The target, a VRR-NUC domain-containing protein or one domain of it: MPNDITERDVERAFAEHGRRLGAEVLKLTSPGNAGVPDRLVLFPDGTHALVELKAPGKRPRPLQQRVFSRLAAQGHPVTVVDSKAGAQLFWARNRWRFGGGGAS

The starting binder, a nanobody (VHH): EVQLVESGGGLVQAGGSLRLSCAASGSISSVNVMGWYRQAPGKQRVVVASIDSRGITEYSNSVKGRFTISRDNAKNTVYLQMNSLKPEDTAVYYCWLVRADLNEYWGQGTQVTVSS

Co-folded model of the target and the binder:
Amino acid sequence: MPNDITERDVERAFAEHGRRLGAEVLKLTSPGNAGVPDRLVLFPDGTHALVELKAPGKRPRPLQQRVFSRLAAQGHPVTVVDSKAGAQLFWARNRWRFGGGGAS
Amino acid sequence: EVQLVESGGGLVQAGGSLRLSCAASGSISSVNVMGWYRQAPGKQRVVVASIDSRGITEYSNSVKGRFTISRDNAKNTVYLQMNSLKPEDTAVYYCWLVRADLNEYWGQGTQVTVSS
């Protein structure tokens, strides 16, 4: 595994793919509310995703894990992306949101 | 480029099972997603199930619990086990692959017909 890949490298790869496909990748902040996901992704079909970006091999902190579990239970799952390959897979798995027939 | 060869379609009675296969060859990136779409008569092609190169799966709500997608990475082959088939599952099923560069590739489709 490359030992020099940073969280910033993962962030850059993630954002670049989203930009090329025409998604909006917005940084989330919530003052006073620790543990919110890093990114809100808006797809052109009107759907969205919540994404946490980490350096390779890093996991969400315990507080983040609790917040993400709560969000998932409410129907808002958070995807953790911790590699350039993971970023590519995220966009490939969601490729269907960028074209073709209508939603559903 | 990428070639997708499908097999396993056919005619089956409601409640029955079929297993679809799709072998991918050509310039396949190590990071990829494979899966199945279907198109019923007069309807748009819609996603059924997908599986990425790390084994992560996704299913449409209409097939969850009845269909299972799997892959053999050594053979670049994806399988769709379809159980408890219903007449509304009748469609042409298309194998689908997305490479790391986000280009899509499609098979020619295989007919699945579920009779009551």
């Amino acid at each position: 595994m490359p030992n020099d890949i940073t969280e910033r490298d993962v962030e850059r790869a993630f954002a670049e793919h989203g930009r090329r496909l025409g998604a909006e990748v917005l940084k989330l902040t919530s003052p006073g509310n620790a543990g919110v996901p890093d990114r809100l992704v808006l797809f052109p079909d009107g759907t969205h995703a919540l994404v946490e970006l980490k350096a390779p091999g890093k996991r969400p902190r315990p507080l983040q894990q609790r917040v993400f579990s709560r969000l998932a239970a409410q129907g808002h799952p958070v995807t953790v992306v911790d590699s350039k390959a993971g970023a590519q897979l995220f966009w490939a798995r969601n490729r269907w949101r960028f074209g073709g027939g209508g939603a559903s | 480029e990428v070639q997708l060869v499908e097999s396993g379609g056919g005619l089956v009675q409601a409640g029955g099972s079929l297993r679809l296969s799709c072998a991918a060859s050509g310039s396949i990136s190590s990071v990829n997603v494979m899966g199945w779409y279907r198109q019923a008569p007069g309807k748009q092609r819609v996603v059924v199930a997908s599986i990425d190169s790390r084994g992560i799966t996704e299913y449409s709500n209409s097939v969850k619990g009845r269909f299972t997608i799997s892959r053999d990475n050594a053979k670049n082959t994806v399988y769709l086990q379809m159980n408890s088939l219903k007449p509304e599952d009748t469609a042409v099923y298309y194998c689908w692959l997305v490479r790391a560069d986000l280009n899509e590739y499609w098979g020619q489709g295989t007919q699945v017909t579920v009779s009551s």

The site centers on a helical stretch of the target running through Leu89, Ala92, Arg93 and Arg95, with another helical segment and a glycine-rich tail nearby. At the start, the binder's CDR1 lies against target Ala85, Leu89, Ala92 and Arg93. CDR2 meets target Leu89 and Arg93, while CDR3 reaches target Leu21, Trp91, Ala92 and Arg95. Numbering is sequential along each chain, not an antibody scheme.

All structures and binding outcomes here are predictions from a model of the interface, not measurements. Every mutation is in the binder, and each variant is built from and compared with the reference, the best design so far.

What happens with serine in place of Val31 in CDR1 and leucine in place of Ala100 in CDR3?

Prediction: The pair is predicted to strengthen binding, and this variant becomes the reference. Ser31 gives up the valine's packing on target Ala85 and Leu89. Leu100, however, rests on target Gln88 and Leu89, where alanine only grazed the surface. Binder Ser50 gains a hydrogen bond to target Arg93, while binder Leu102 leaves target Trp91. The larger nonpolar side chain at 100 plausibly helps, but neither mutation is tested alone.

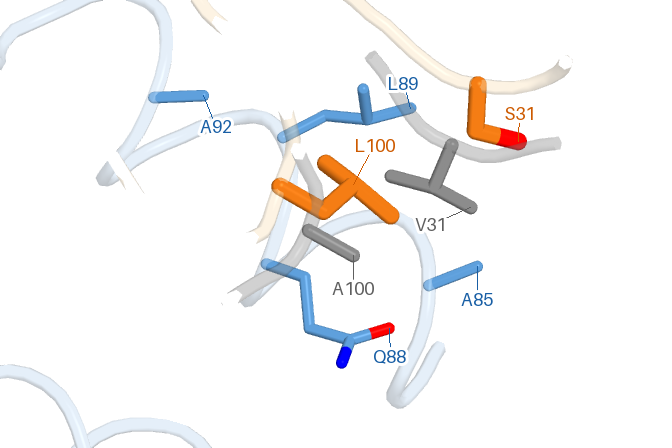
Serine in place of Val31 and leucine in place of Ala100, with old side chains in gray, new ones in orange, and target Ala85, Gln88, Leu89 and Ala92 in blue. Here and below, any dashes link polar atoms that lie close in one sampled model; the text counts only contacts that most of the models share.

How does the binder fare with glutamate in place of Asp52 in CDR2 and alanine in place of Leu100?

Prediction: These mutations are expected to reduce affinity, so the reference stands. Glu52 keeps the salt bridge to target Arg93, but Ala100 loses target Leu89 and hardly reaches Gln88. Binder Ser50 and Ile56 lose their hydrogen bonds to target Arg93, though binder Leu102 regains target Trp91. Either the longer acid or the lost nonpolar packing could be responsible.

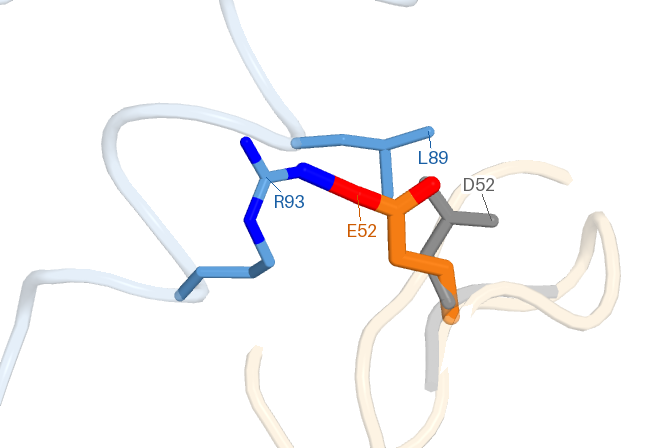
Glutamate in place of Asp52, beside target Leu89 and Arg93.

What is the effect of tyrosine in place of Glu58 in CDR2?

Prediction: Binding is predicted to stay about the same, and the reference is kept. The glutamate's salt bridge to target Arg93 disappears, as do the hydrogen bonds to it from binder Ser50 and Ile56. In exchange, Tyr58 packs against target Trp96 and binder Leu102 against target Trp91. The new aromatic contacts may roughly offset the polar ones lost.

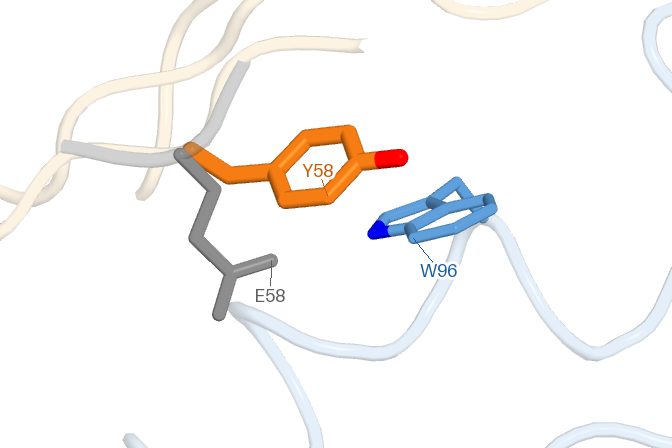
Tyrosine in place of Glu58 near target Trp96, with the old binder overlaid on the new pose.

And tyrosine in place of Asp52?

Prediction: This mutation is computed to be strongly unfavorable and is dropped. The variant has no reliable docked arrangement, so its contacts cannot be read. Asp52 lies against target Leu89 and pairs with target Arg93, and a bulky neutral ring would probably crowd that spot while removing the salt bridge.

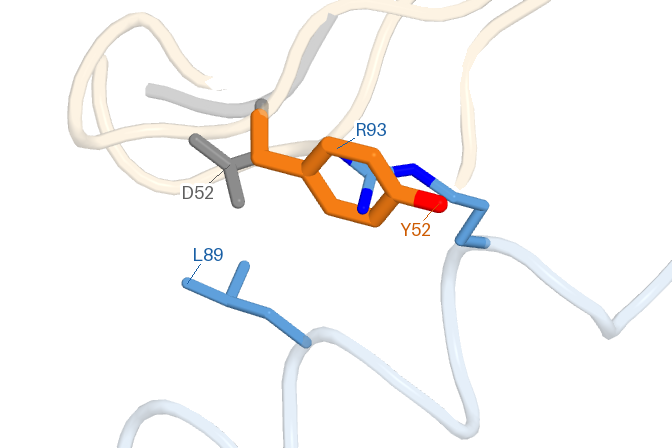
Tyrosine in place of Asp52 near target Leu89 and Arg93, with the variant overlaid on the reference pose.

What follows from arginine in place of Glu104 in CDR3?

Prediction: The mutation is expected to enhance affinity greatly, making this variant the reference. Glu104 formed a salt bridge with target Arg95, whereas Arg104 puts a like charge beside it. Yet the arginine packs along target Arg95 and Trp96 and hydrogen-bonds to the backbone of target Gly100 and Gly101. Binder Trp106 also settles on target Trp96, and binder Leu102 on target Trp91. Arginine's reach and hydrogen-bond donors apparently outweigh the charge penalty.

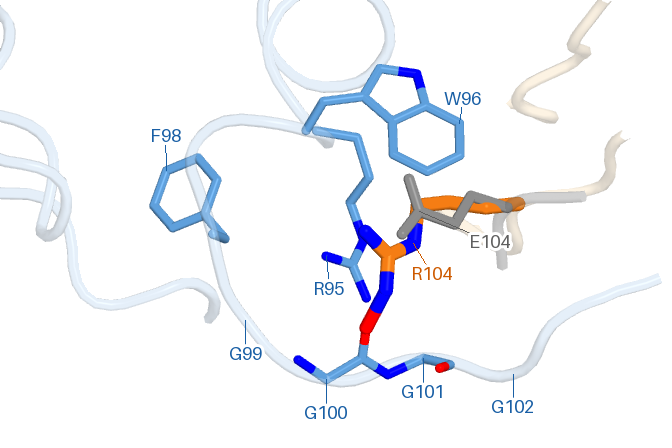
Arginine in place of Glu104, among target Arg95, Trp96, Gly100 and Gly101.

What does aspartate do in place of Ser50 in CDR2?

Prediction: It is predicted to weaken binding and is not retained. The serine's hydrogen bond to target Arg93 becomes a salt bridge, but framework Val47 of the binder loses contact with target Trp96. Binder Asp52 and Glu58 already pair with that arginine, so another acid may add more repulsion and desolvation cost than attraction.

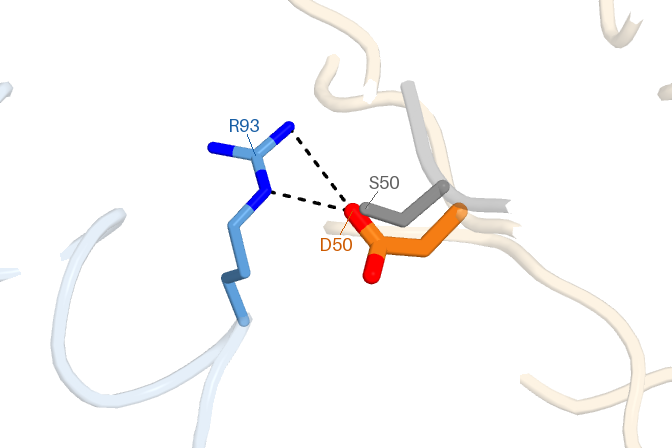
Aspartate in place of Ser50, next to target Arg93.

What comes of glycine in place of Asp52 together with glutamate in place of Leu100?

Prediction: A large drop in affinity is expected, and the reference stays. The model cannot place this variant with confidence. Glycine removes the side chain that paired with target Arg93, and glutamate puts a charge where leucine covered target Gln88 and Leu89. Either could be costly, and their effects cannot be separated.

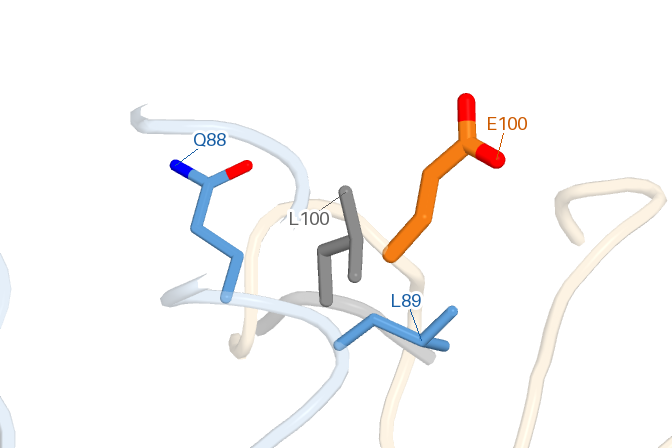
Glutamate in place of Leu100, near target Gln88 and Leu89.

How does glutamine in place of Arg54 in CDR2 compare?

Prediction: The change is computed to be unfavorable, so Arg54 remains. Glutamine still packs on target Leu89 and removes a positive charge near target Arg93. However, binder Ser50 and Ile56 lose their hydrogen bonds to that arginine, and binder Glu58 no longer packs against it. Arg54 may help hold CDR2 in the shape these contacts need.

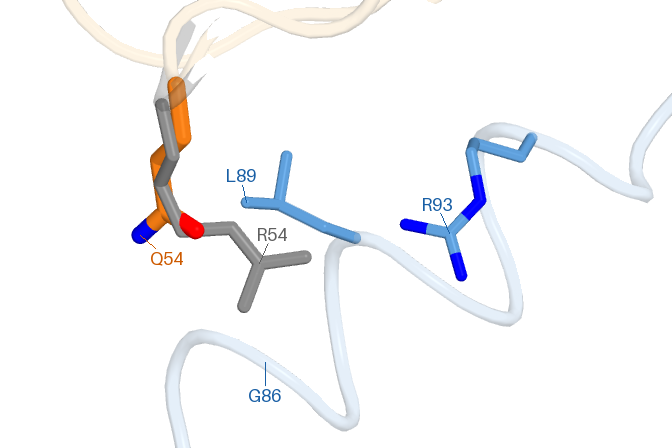
Glutamine in place of Arg54, with target Gly86, Leu89 and Arg93.

What about methionine in place of Asn32 in CDR1?

Prediction: Weaker binding is predicted, and the reference is unchanged. Both side chains only brush target Leu89, so the contacts do not explain the result.

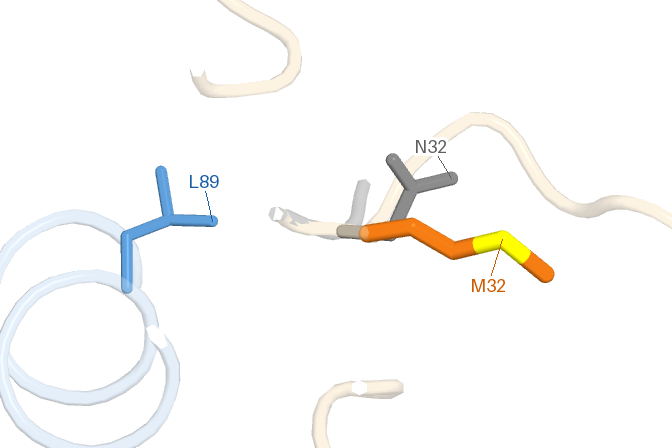
Methionine in place of Asn32, near target Leu89.

Within CDR3, what is the result of isoleucine in place of Val98 and tyrosine in place of Arg104?

Prediction: Together they are expected to reduce affinity sharply, and neither is kept. Ile98 retains target Ala92 and Arg95 and adds Trp96. Tyr104 packs on target Arg95 and Trp96 and forms hydrogen bonds along the backbone from Gly101 to Ala103. Meanwhile, binder Leu102 loses target Trp91, and binder Trp106 loses target Trp96. The bulkier pair may displace its neighbors, though neither mutation can be singled out.

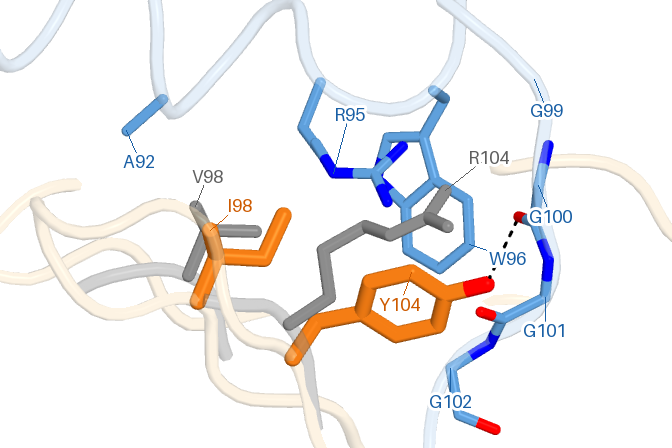
Isoleucine in place of Val98 and tyrosine in place of Arg104, with target Ala92, Arg95, Trp96 and Gly99 to Gly102.

What if CDR3 carries aspartate in place of Arg99 and glutamate in place of Arg104?

Prediction: This combination is computed to be highly unfavorable, leaving the reference in place. Position 99 only skims target Ala92 either way. Glu104 restores the salt bridge to target Arg95 but lets go of target Trp96 and the glycine backbone. Binder Asp52 and Ile56 each lose a contact with target Arg93, and the binder's own Trp96 parts from target Trp96. The contacts point toward position 104, but this variant cannot clear Asp99.

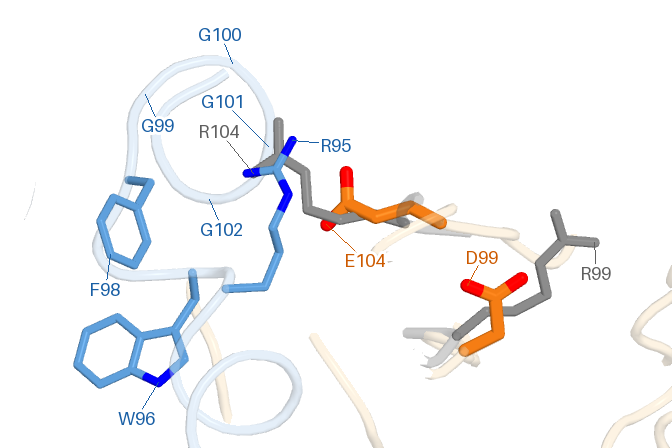
Aspartate in place of Arg99 and glutamate in place of Arg104, with target Arg95, Trp96, Gly100 and Gly101.

What happens with glutamine in place of Val33 in CDR1?

Prediction: It is predicted to weaken binding severely and is discarded. No trustworthy pose emerges. Val33 sits against target Ala92 and Arg93 in the middle of the site, where a longer, polar side chain probably lacks room.

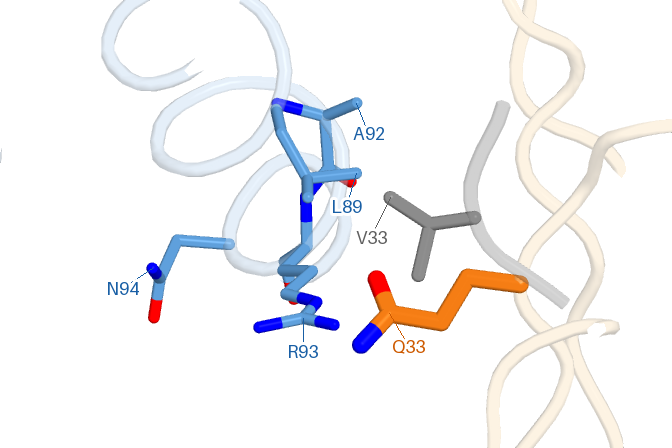
Glutamine in place of Val33, near target Leu89, Ala92, Arg93 and Asn94.

What is the outcome of tyrosine in place of Leu102 in CDR3?

Prediction: Affinity is expected to be enhanced, and the variant becomes the reference. Tyr102 preserves the leucine's packing on target Leu21, Trp91 and Ala92 and the backbone hydrogen bond to Arg95. It also reaches target His17, packing against it and forming a hydrogen bond. A ring with a polar tip seems to suit this nonpolar patch edged by histidine, even though binder Arg104 loses its hydrogen bond to target Gly101.

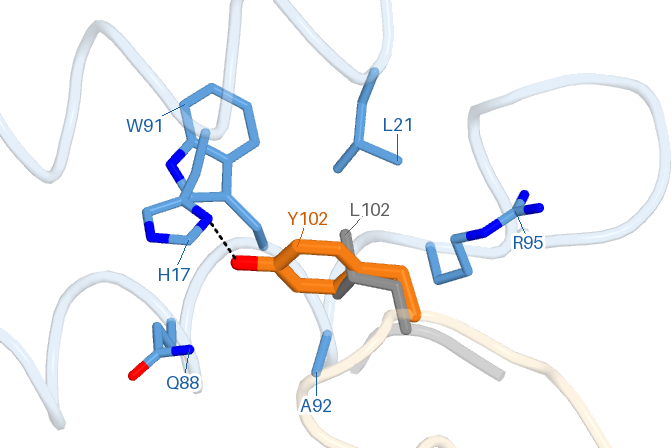
Tyrosine in place of Leu102, among target His17, Leu21, Trp91, Ala92 and Arg95.

How does valine fare in place of the binder's Trp96 in CDR3?

Prediction: The mutation is computed to be unfavorable, so the tryptophan stays. Its ring packed on target Trp96, whereas valine makes no lasting contact and is probably too short. Framework Arg45 of the binder also loses target Trp96. Binder Ser50 and Ile56 lose their hydrogen bonds to target Arg93, although Ile56 now packs against it.

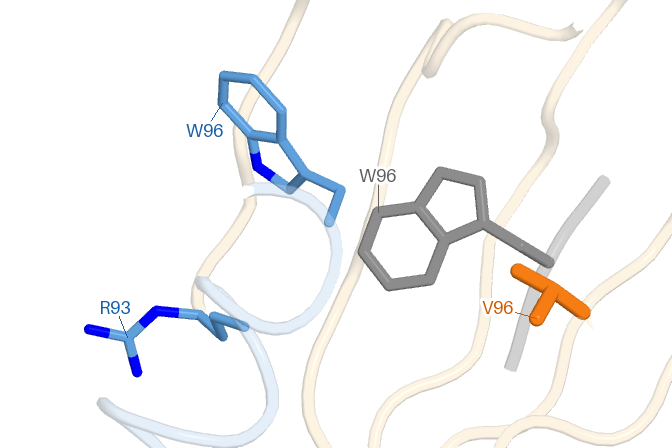
Valine in place of binder Trp96, with target Arg93 and Trp96.

What does glutamate in place of Arg104 do on its own?

Prediction: Much weaker binding is predicted, and Arg104 is retained. The salt bridge to target Arg95 returns, but position 104 and binder Arg45 both lose target Trp96. Contacts from binder Ser50 and Asp52 to target Arg93 are also lost. This single reversal suggests that supporting the packing around target Trp96 matters more here than matching the charge of Arg95.

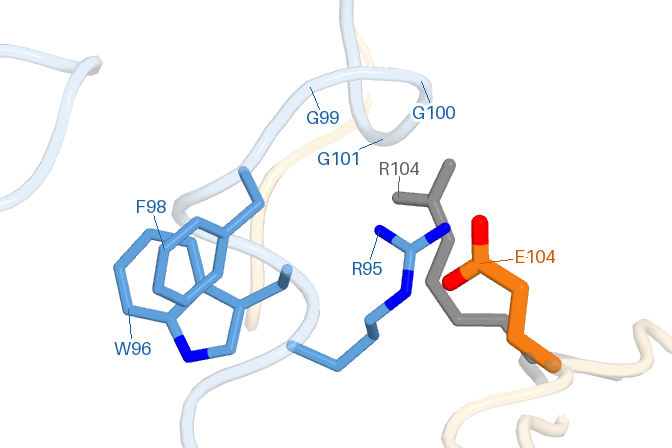
Glutamate in place of Arg104, with target Arg95, Trp96 and Phe98 to Gly101.

In CDR2, what follows from alanine in place of Ser50 and methionine in place of Ile56?

Prediction: The pair is expected to reduce affinity substantially and is set aside. The variant's position on the target is uncertain. Alanine lacks the hydroxyl that bonded to target Arg93. Ile56 bonded to the same arginine through its backbone, which methionine could disturb only indirectly. The share of each mutation is unknown.

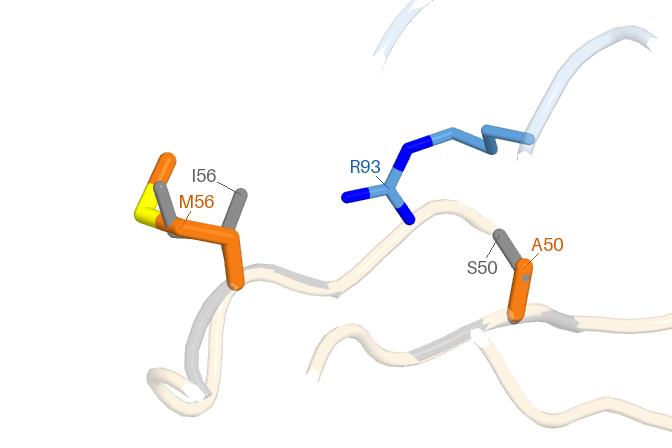
Alanine in place of Ser50 and methionine in place of Ile56 near target Arg93, with the variant overlaid on the reference pose.

What is the effect of isoleucine in place of Asn103 in CDR3?

Prediction: It is computed to be very unfavorable, and the reference holds. Asn103 rested on target Ser104, whereas Ile103 scarcely meets target Ala103. The binder shifts on the target, and its Tyr102 loses target Leu21. A branched, nonpolar residue may alter the loop's shape and so misplace its neighbor.

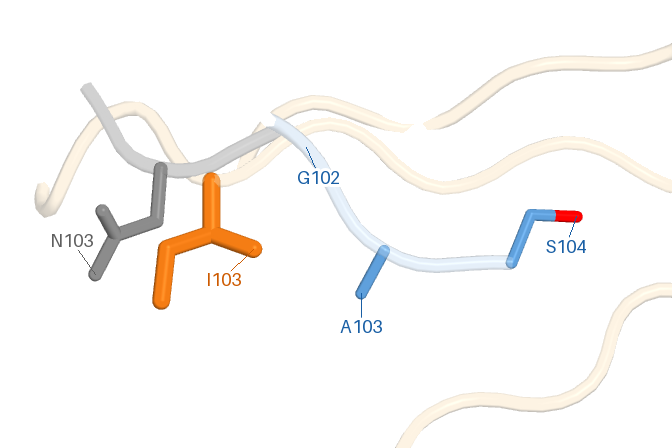
Isoleucine in place of Asn103, near target Gly102, Ala103 and Ser104.

What results from aspartate in place of Val98 and glutamate in place of Asp101, both in CDR3?

Prediction: These mutations are predicted to weaken binding greatly and are not adopted. The model finds no dependable pose. Val98 packed on target Ala92 and Arg95, while Asp101 made only a glancing contact with target Ala103. Burying a charge at 98 is the likelier problem, but that mutation is not isolated.

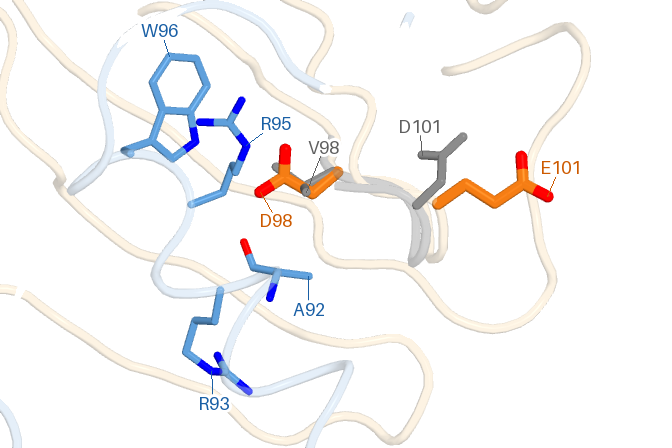
Aspartate in place of Val98 and glutamate in place of Asp101 near target Ala92, Arg93, Arg95 and Trp96, with the variant overlaid on the reference pose.

The best design overall carries Ser31, Leu100, Tyr102 and Arg104. It has a confidently modeled interface and is predicted to bind much more strongly than the starting nanobody.

Its sequence: EVQLVESGGGLVQAGGSLRLSCAASGSISSSNVMGWYRQAPGKQRVVVASIDSRGITEYSNSVKGRFTISRDNAKNTVYLQMNSLKPEDTAVYYCWLVRLDYNRYWGQGTQVTVSS

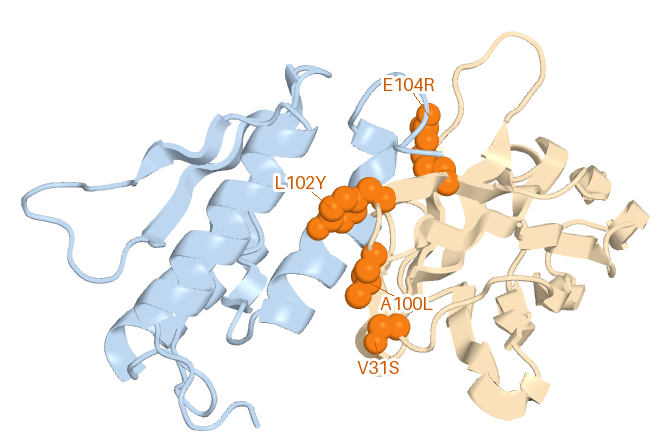
The whole final complex, with the target in pale blue, the binder in pale orange, and side chains that differ from the start as orange spheres.

For this target, the predictions favor a compact nonpolar center, with binder Val33 and Val98 over target Ala92. Leucine at binder position 100 covers target Gln88 and Leu89, although its benefit is only seen alongside other mutations. Tyrosine at 102 spans target Leu21 and Trp91 and bonds to His17, with Asn103 preferred to isoleucine beside it.

Around target Arg93, the predictions favor a short acid at binder position 52, a small hydroxyl at 50, a backbone hydrogen bond from 56, and arginine kept at 54. Position 58 accepts glutamate or tyrosine. Target Trp96 is best served by large side chains: the binder's Trp96 and Arg104, backed by framework Tyr37, Arg45, Val47 and Trp106.

The predictions argue against polar or charged residues in the nonpolar center, a bulky ring at binder position 52, and valine at 96. They also discourage adding acids simply because a target arginine is near, since both Asp50 and Glu104 form salt bridges and are still predicted to weaken binding.